# Shaping a minibinder for an Mth938-like domain

A tryptophan set in a loop is the landmark of this site on the Mth938-like domain-containing protein. The partner is a helical minibinder of 73 residues. All structures and binding changes here are computed from modelled interfaces, not measured.

Target sequence: MIDSYRFGRIVIDGEEYTSDVIVYQDRVDGGWWRREGHTLRKEDLKDVLEGSPRLLIIGTGAYGRMKVPDETRRFIESRGIELQILKTGEACEAYNRLPDKEGAVAALHLTC

Starting binder: SEEEFAKEVLELIKKVEDGRSARKLASYIFKYGKSDKTMLFLIEELYKRAKEKGLDTDVIEDYMEYLEDRLNQ

Predicted complex (target, then binder):
């Protein structure tokens, strides 16, 4: 359950994170690293893709400034994964509204 | 204390050698810093170190812009 989100800060199940996060059904990775801070590459999603999710929700930052290049988008979709790309506040809402979080992952950039 | 926090962080900045460490330290500063002025000072020092090492500074710059804006209000 994502409790709250603001620029640079997210609270999930009562725990505050100030680094980018990946939210799984049963755990949170509070140290999501990308080589380029404002660009999402397929290499940044290795752990996510190992889980073979049915749905990946990408939060592009408070102001939507993280880029998801066409190459990355096509790579994700070619694996049969449903993809949603939203500003992070909207991504949090979309994740919380899922009736069933099984197979759903949210990869959330917290700053711009 | 805020002074002890700043001293600790300045020592950690000297040890930053890669983008992961830099971004982790930026996050740490933002999470535990209690003063926007102190956080901006430390994040600016981290930025200088990251630039010196040729590291990605995108997220560090996000923090700097945010803190500068808050201090101008």
């Amino acid at each position: 359950m994502i409790d709250s989100y603001r620029f640079g800060r997210i609270v999930i199940d009562g725990e505050e994170y100030t680094s980018d996060v990946i939210v799984y059904q049963d755990r949170v990775d509070g140290g999501w690293w990308r080589r380029e801070g404002h660009t999402l590459r397929k290499e940044d999603l290795k752990d996510v893709l190992e889980g073979s999710p049915r749905l990946l929700i990408i939060g592009t930052g408070a102001y939507g400034r993280m880029k998801v290049p066409d190459e990355t988008r096509r790579f994700i979709e070619s694996r049969g994964i449903e993809l949603q790309i939203l500003k992070t506040g909207e991504a949090c809402e979309a994740y919380n509204r899922l009736p069933d979080k099984e197979g759903a992952v949210a990869a959330l950039h917290l700053t711009c | 204390s805020e002074e002890e926090f700043a001293k600790e962080v300045l020592e950690l900045i000297k040890k930053v050698e890669d983008g992961r460490s830099a971004r982790k330290l930026a996050s740490y500063i933002f999470k535990y810093g209690k003063s926007d002025k102190t956080m901006l000072f430390l994040i600016e020092e981290l930025y200088k170190r990251a630039k010196e090492k040729g590291l990605d500074t995108d997220v560090i710059e996000d923090y700097m812009e945010y803190l500068e804006d808050r201090l101008n209000q």

The binder's second helix runs from target Trp33 past Ser19 and Thr18 to Arg9. Its fourth helix and the preceding loop meet target Glu36, Gly37, His38, Thr111, Cys112 and Phe7. Each variant is made from the running best and compared with it.

## Arginine 23 to asparagine, glutamate 65 to methionine

What follows from removing a charge from each contacting helix?

The variant comes out far ahead in the prediction. Binder Arg23 packs against target Trp33 and hydrogen-bonds to the backbone of Arg34, but sits near that residue's positive charge. Asn23 keeps only the packing, and binder Gly19 gains a backbone hydrogen bond to Trp33. In the fourth helix, Glu65 grazes target Arg65, while Met65 makes no lasting contact. Relief of charge repulsion is a plausible cause, though neither substitution is tested alone. Both are carried forward.

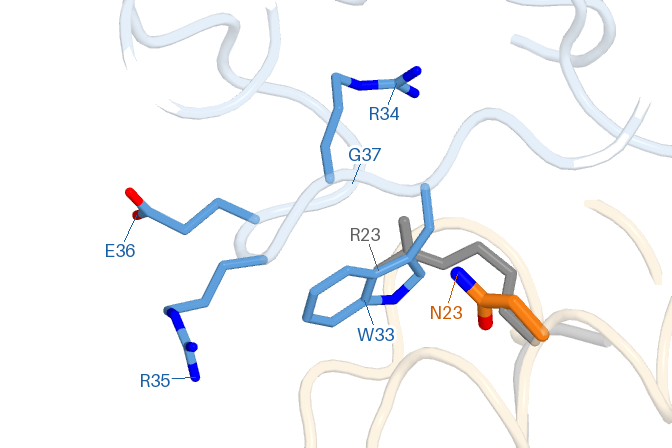
Arginine 23 to asparagine, with the old side chain gray, the new one orange and target residues, including Trp33 and Arg34, blue. The close-ups each come from a single predicted structure, whose polar contacts are dashed; the text goes by what most predictions agree on, which may be fewer bonds.

## Lysine 31 to threonine, tyrosine 63 to glutamine

How do smaller polar residues fare in these two helices?

They are predicted to impair binding severely. Binder Lys31 hydrogen-bonds to the backbone of target Glu16, and binder Tyr63 to that of target Thr18. The shorter replacements may not reach, but the variant cannot be placed reliably enough to tell.

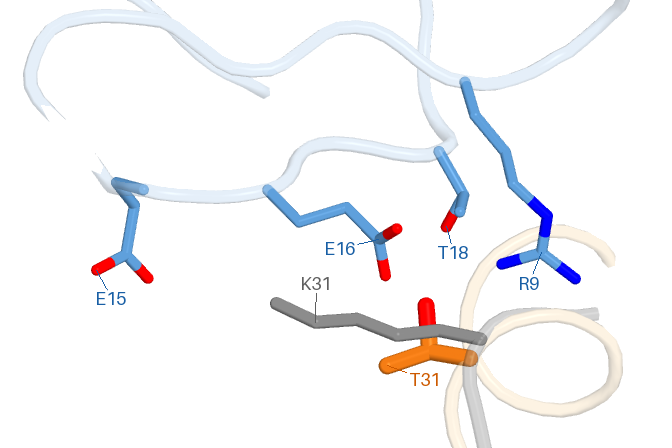
Lysine 31 to threonine, overlaid on the earlier pose near target Glu16 and Thr18.

## Arginine 20 to histidine, aspartate 56 to valine

What if the second helix and the loop change together?

The prediction puts this variant far behind. Binder His20 still rests on target Trp33 but lacks arginine's hydrogen bond to the target's Gly31 backbone. Binder Asp56 packs against target Arg35 and Glu36 and bonds to the Gly37 backbone, whereas nonpolar Val56 only brushes that loop. Losing either backbone anchor could be responsible.

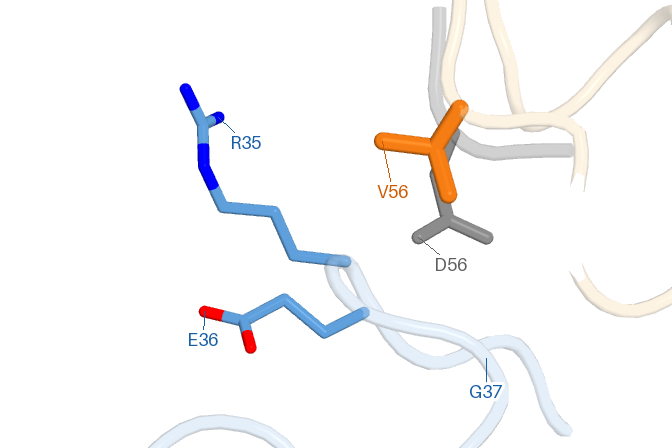
Aspartate 56 to valine beside target Arg35, Glu36 and Gly37.

## Asparagine 23 to tryptophan, phenylalanine 30 to tyrosine

What does extra bulk along the second helix do?

It is predicted to impair binding. Binder Trp23 keeps target Trp33 and also reaches target Asp20, Arg34 and Gly37. Binder Tyr30 retains phenylalanine's contacts and adds a hydrogen bond to the target's Phe7 backbone. These added contacts do not explain the decline.

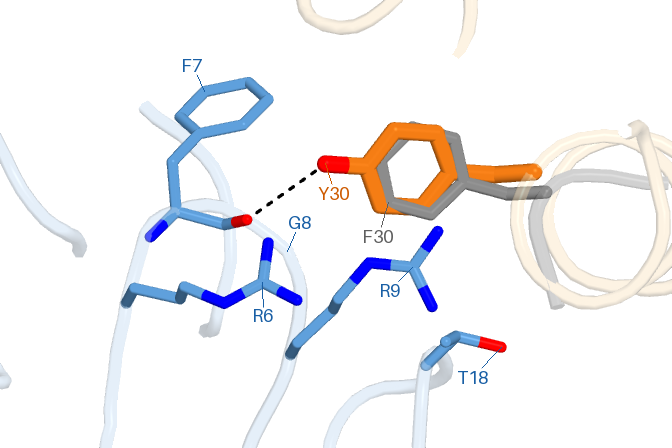
Phenylalanine 30 to tyrosine among target Phe7, Gly8, Arg9 and Thr18.

## Phenylalanine 30 to leucine, tyrosine 66 to phenylalanine

How does the interface respond to trimming two aromatic residues?

This pair lands far behind in the prediction. Binder Leu30 keeps the backbone hydrogen bond to target Arg9 and still touches Thr18, but loses the ring's packing against Gly8 and Arg9. In the fourth helix, Phe66 meets target Phe7 as tyrosine does. A flat ring may suit position 30 better, although the missing hydroxyl at 66 could also matter.

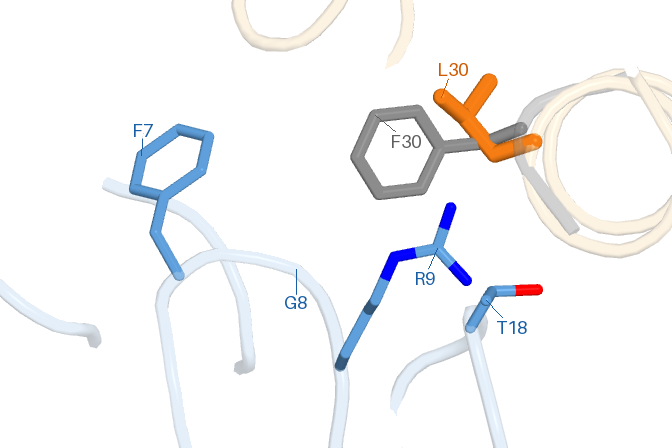
Phenylalanine 30 to leucine facing target Gly8, Arg9 and Thr18.

## Serine 27 to phenylalanine, phenylalanine 30 to aspartate

Suppose the ring moves one helical turn and an acid takes its place: what happens?

Predicted binding is greatly impaired, and no dependable pose emerges. Binder Ser27 hydrogen-bonds to target Thr18 and the Ser19 backbone, where a ring offers bulk without a hydroxyl. Binder Asp30 would put charge where phenylalanine packs. Either could disrupt the fit.

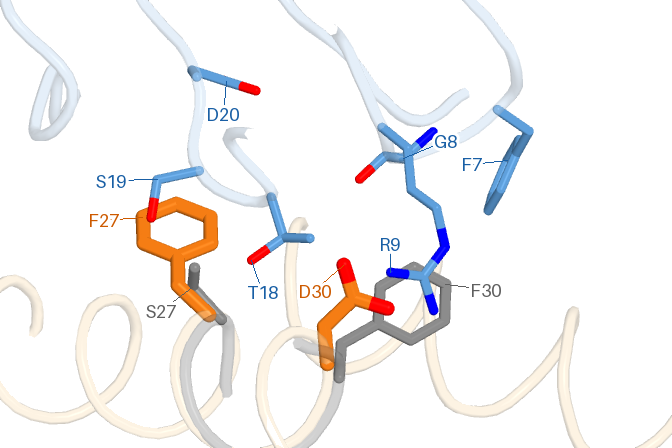
Serine 27 to phenylalanine and phenylalanine 30 to aspartate, overlaid on the earlier pose near target Arg9, Thr18 and Ser19.

## Arginine 20 to lysine, aspartate 62 to tyrosine

What comes of exchanging one base for another and an acid for a ring?

The variant falls far behind in the prediction, its placement uncertain. In the fourth helix, Asp62 hydrogen-bonds to target His38, Thr111 and the Cys112 backbone. A bulky phenol probably cannot reproduce that compact carboxylate's network. Binder Lys20 preserves charge but gives up the flat guanidinium group, which may suit target Trp33.

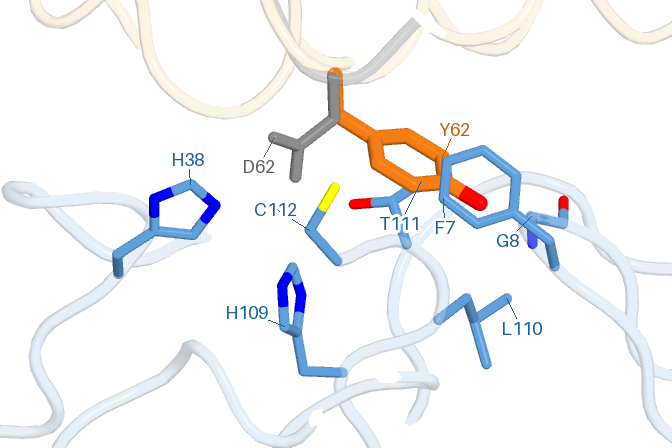
Aspartate 62 to tyrosine, superimposed on the earlier pose by target His38, Thr111 and Cys112.

## Arginine 20 to isoleucine, serine 27 to isoleucine

How does a more hydrophobic second helix perform?

It is predicted to impair binding sharply. Isoleucine's side chain can replace neither binder Arg20's hydrogen bond to target Gly31 nor the hydroxyl of binder Ser27. Lost polar pairing is a reasonable inference, with no trustworthy pose to confirm it.

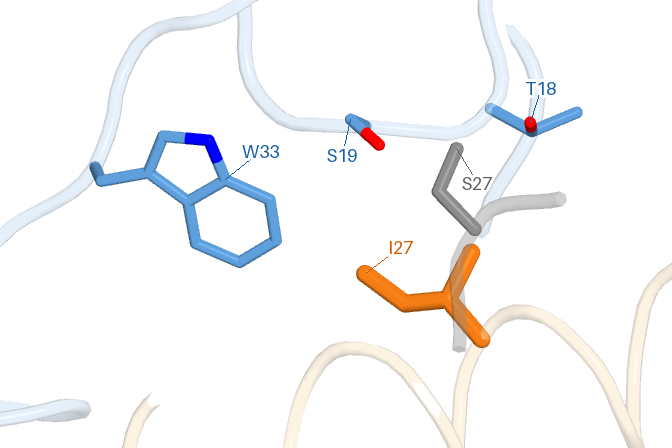
Serine 27 to isoleucine with target Thr18, Ser19 and Trp33.

## Serine 27 to alanine, tyrosine 66 to phenylalanine

What is the effect of deleting two hydroxyl groups?

In the prediction, the variant comes out far behind. Binder Ala27 still fits against target Thr18 and Ser19 and keeps its backbone hydrogen bond, but serine's side-chain bonds vanish. Binder Phe66 stays against target Phe7. Small size alone seems insufficient at 27, though tyrosine 66 to phenylalanine again clouds the attribution.

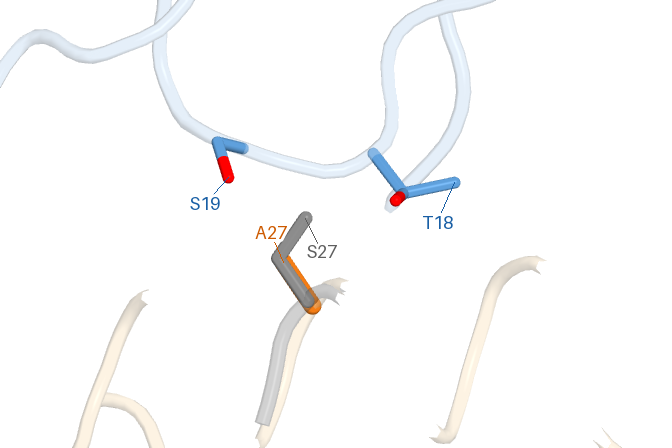
Serine 27 to alanine next to target Thr18 and Ser19.

## Lysine 31 to methionine, aspartate 58 to lysine

What happens when one charge is removed and another reversed?

Modelled binding is heavily impaired, with no reliable pose. Binder Met31 lacks lysine's amine for bonding to the target's Glu16 backbone. In the fourth helix, Asp58 lies against target Gly37 and bonds to the His38 backbone, probably as an acceptor, a role lysine's side chain cannot fill.

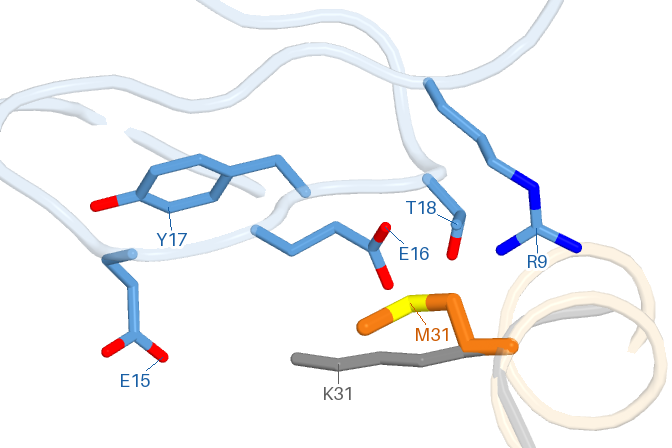
Lysine 31 to methionine, overlaid on the earlier pose beside target Glu16, Tyr17 and Thr18.

## Asparagine 23 to glutamine, aspartate 56 to tyrosine

How do longer side chains fare in the second helix and loop?

They come out behind in the prediction. Binder Gln23 keeps the packing against target Trp33. Binder Tyr56 trades a hydrogen bond to the target's Gly37 backbone for one to Glu36, and binder Val59 gains contact with Gly37. As with valine at 56, losing the backbone bond may be the cost.

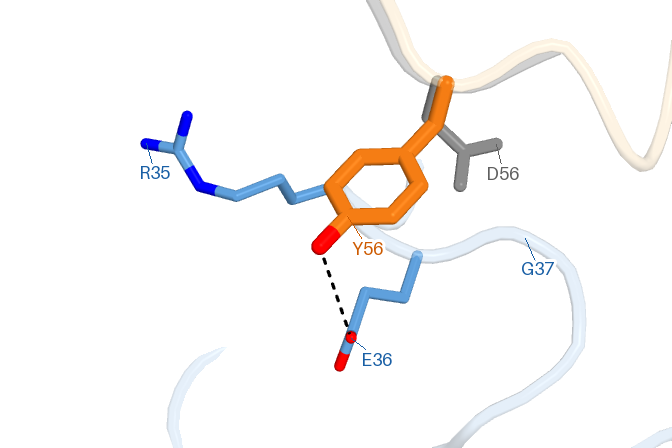
Aspartate 56 to tyrosine alongside target Arg35, Glu36 and Gly37.

## Asparagine 23 to methionine, phenylalanine 30 to serine

What if one second-helix position turns nonpolar and another polar?

A large impairment of binding is predicted. Binder Met23 still meets target Trp33, but binder Ser30 keeps only its backbone bond to target Arg9. Binder Ser27 and Lys31 also lose their bonds to the backbones of target Ser19 and Glu16, respectively. The ring at 30 may help seat its neighbours.

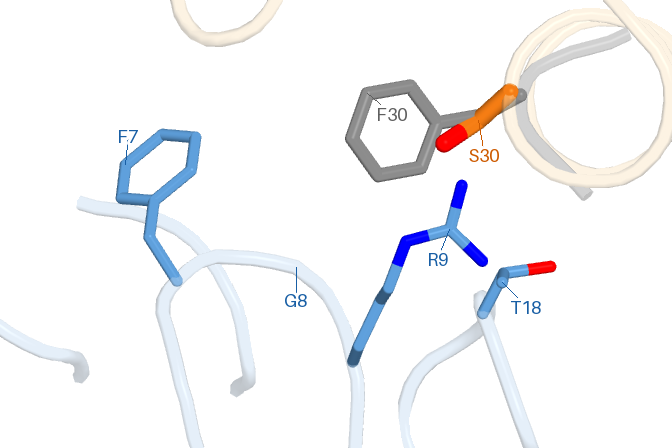
Phenylalanine 30 to serine opposite target Gly8, Arg9 and Thr18.

## Glycine 19 to lysine, aspartate 58 to glutamate

What results from giving glycine a side chain and lengthening an acid?

The prediction leaves this variant far behind, without a settled pose. Binder Gly19 brings the second helix's backbone within hydrogen-bonding distance of target Trp33, an approach lysine might obstruct. Binder Glu58 retains the charge but may overshoot the target's His38 backbone.

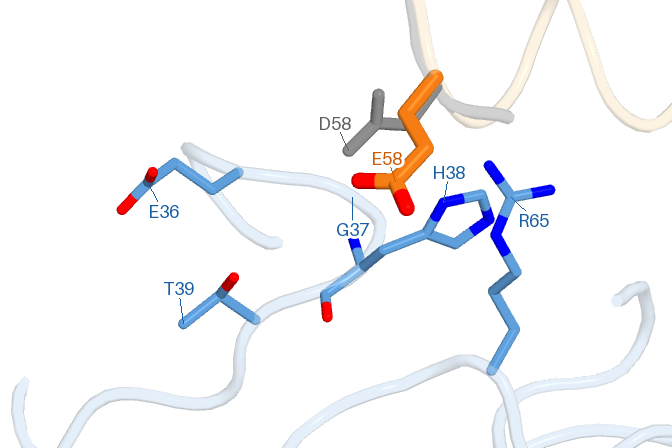
Aspartate 58 to glutamate, superimposed on the earlier pose near target Gly37 and His38.

## Serine 27 to threonine, aspartate 62 to lysine

How does an added methyl group combine with a charge reversal?

Together they are predicted to impair binding greatly, and the pose is unresolved. Binder Lys62 cannot accept hydrogen bonds as aspartate can around target His38, Thr111 and Cys112. Binder Thr27 keeps a hydroxyl, but its branch might crowd target Thr18 and Ser19.

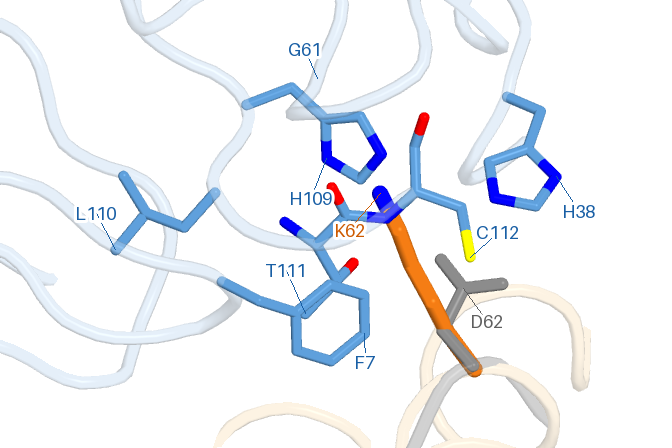
Aspartate 62 to lysine, overlaid on the earlier pose among target His38, Thr111 and Cys112.

## Aspartate 36 to leucine, tyrosine 63 to arginine

What do a third-helix leucine and a fourth-helix arginine bring?

They are predicted to improve binding, and both join the running best. Binder position 36 has no lasting target contact before or after. Binder Arg63, like tyrosine, bonds to the target's Thr18 backbone and packs against Thr111, suggesting that a long hydrogen-bond donor fits here. Binder Val59 gains packing against target Gly37, while binder Phe30 loses its packing against target Gly8 and Arg9, so that packing appears dispensable here. These shifts do not clearly explain the gain or assign it to either substitution.

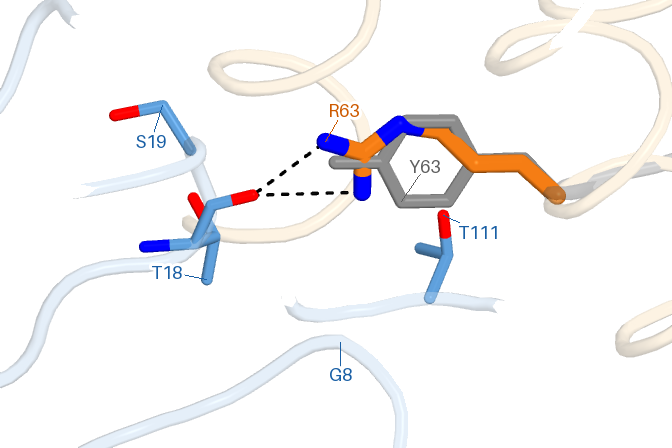
Tyrosine 63 to arginine with target Thr18, Ser19 and Thr111.

## Glycine 19 to isoleucine, serine 27 to threonine

How does the second helix respond to branching at two small residues?

The variant comes out far behind the running best in the prediction and cannot be positioned with confidence. Binder Ile19 may hinder the backbone bond to target Trp33, and binder Thr27 may disturb the bonds to target Thr18 and Ser19. Crowding would fit the other enlargements at both positions.

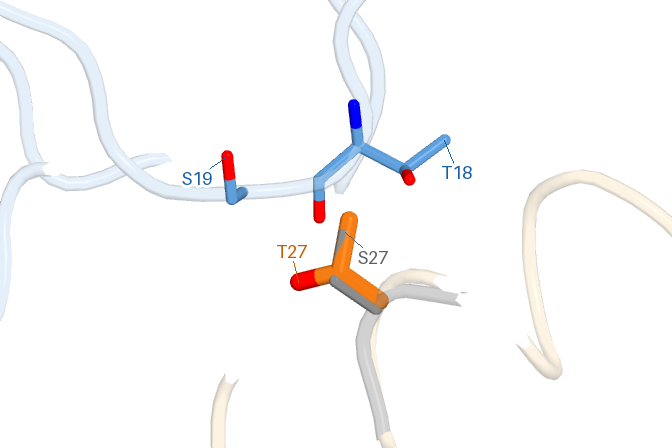
Serine 27 to threonine, laid over the earlier pose beside target Thr18 and Ser19.

## Serine 27 to leucine, valine 59 to glutamate

What happens as one helix loses a hydroxyl and the other gains an acid?

Binding is predicted to be strongly impaired, with no convincing pose. Binder Leu27 cannot make serine's side-chain bonds to target Thr18 and Ser19. Binder Glu59 might bury a charge where valine rests against target Gly37. Neither substitution is kept.

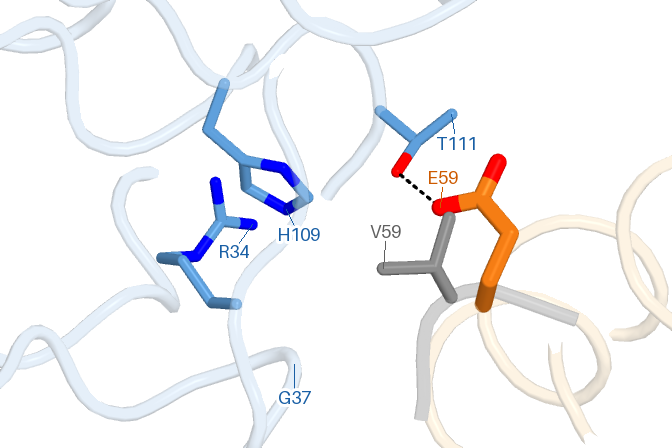
Valine 59 to glutamate near target Arg34, Gly37, His109 and Thr111.

## What this target wants from a binder

The best design overall carries arginine 23 to asparagine, aspartate 36 to leucine, tyrosine 63 to arginine and glutamate 65 to methionine. It comes out far ahead of the start in the prediction, with a confidently modelled interface.

Final binder: SEEEFAKEVLELIKKVEDGRSANKLASYIFKYGKSLKTMLFLIEELYKRAKEKGLDTDVIEDRMMYLEDRLNQ

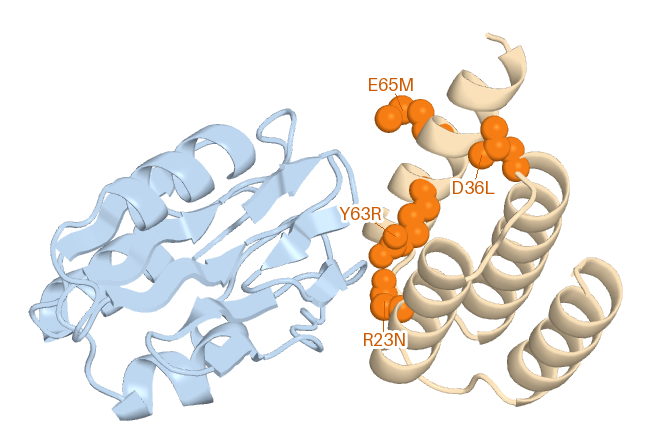
The final complex, with the target pale blue, the binder pale orange and side chains that differ from the start as orange spheres.

The predictions favor side chains sized to hydrogen-bond with the target's backbone, although paired substitutions make each positional preference an inference. Around target Trp33, they favor binder Gly19 for close approach, Arg20 for packing and a neutral Asn23. Along target Arg9, Glu16, Thr18 and Ser19, they favor the binder's small Ser27 hydroxyl, its Phe30 ring and the long donors Lys31 and Arg63.

Short carboxylates at binder positions 56, 58 and 62 suit target Gly37, His38, Thr111 and Cys112, with binder Val59 and Tyr66 supplying packing. The predictions weigh against enlarging positions 19 or 27, shrinking 30, replacing those aspartates or placing positive charge beside target Arg34.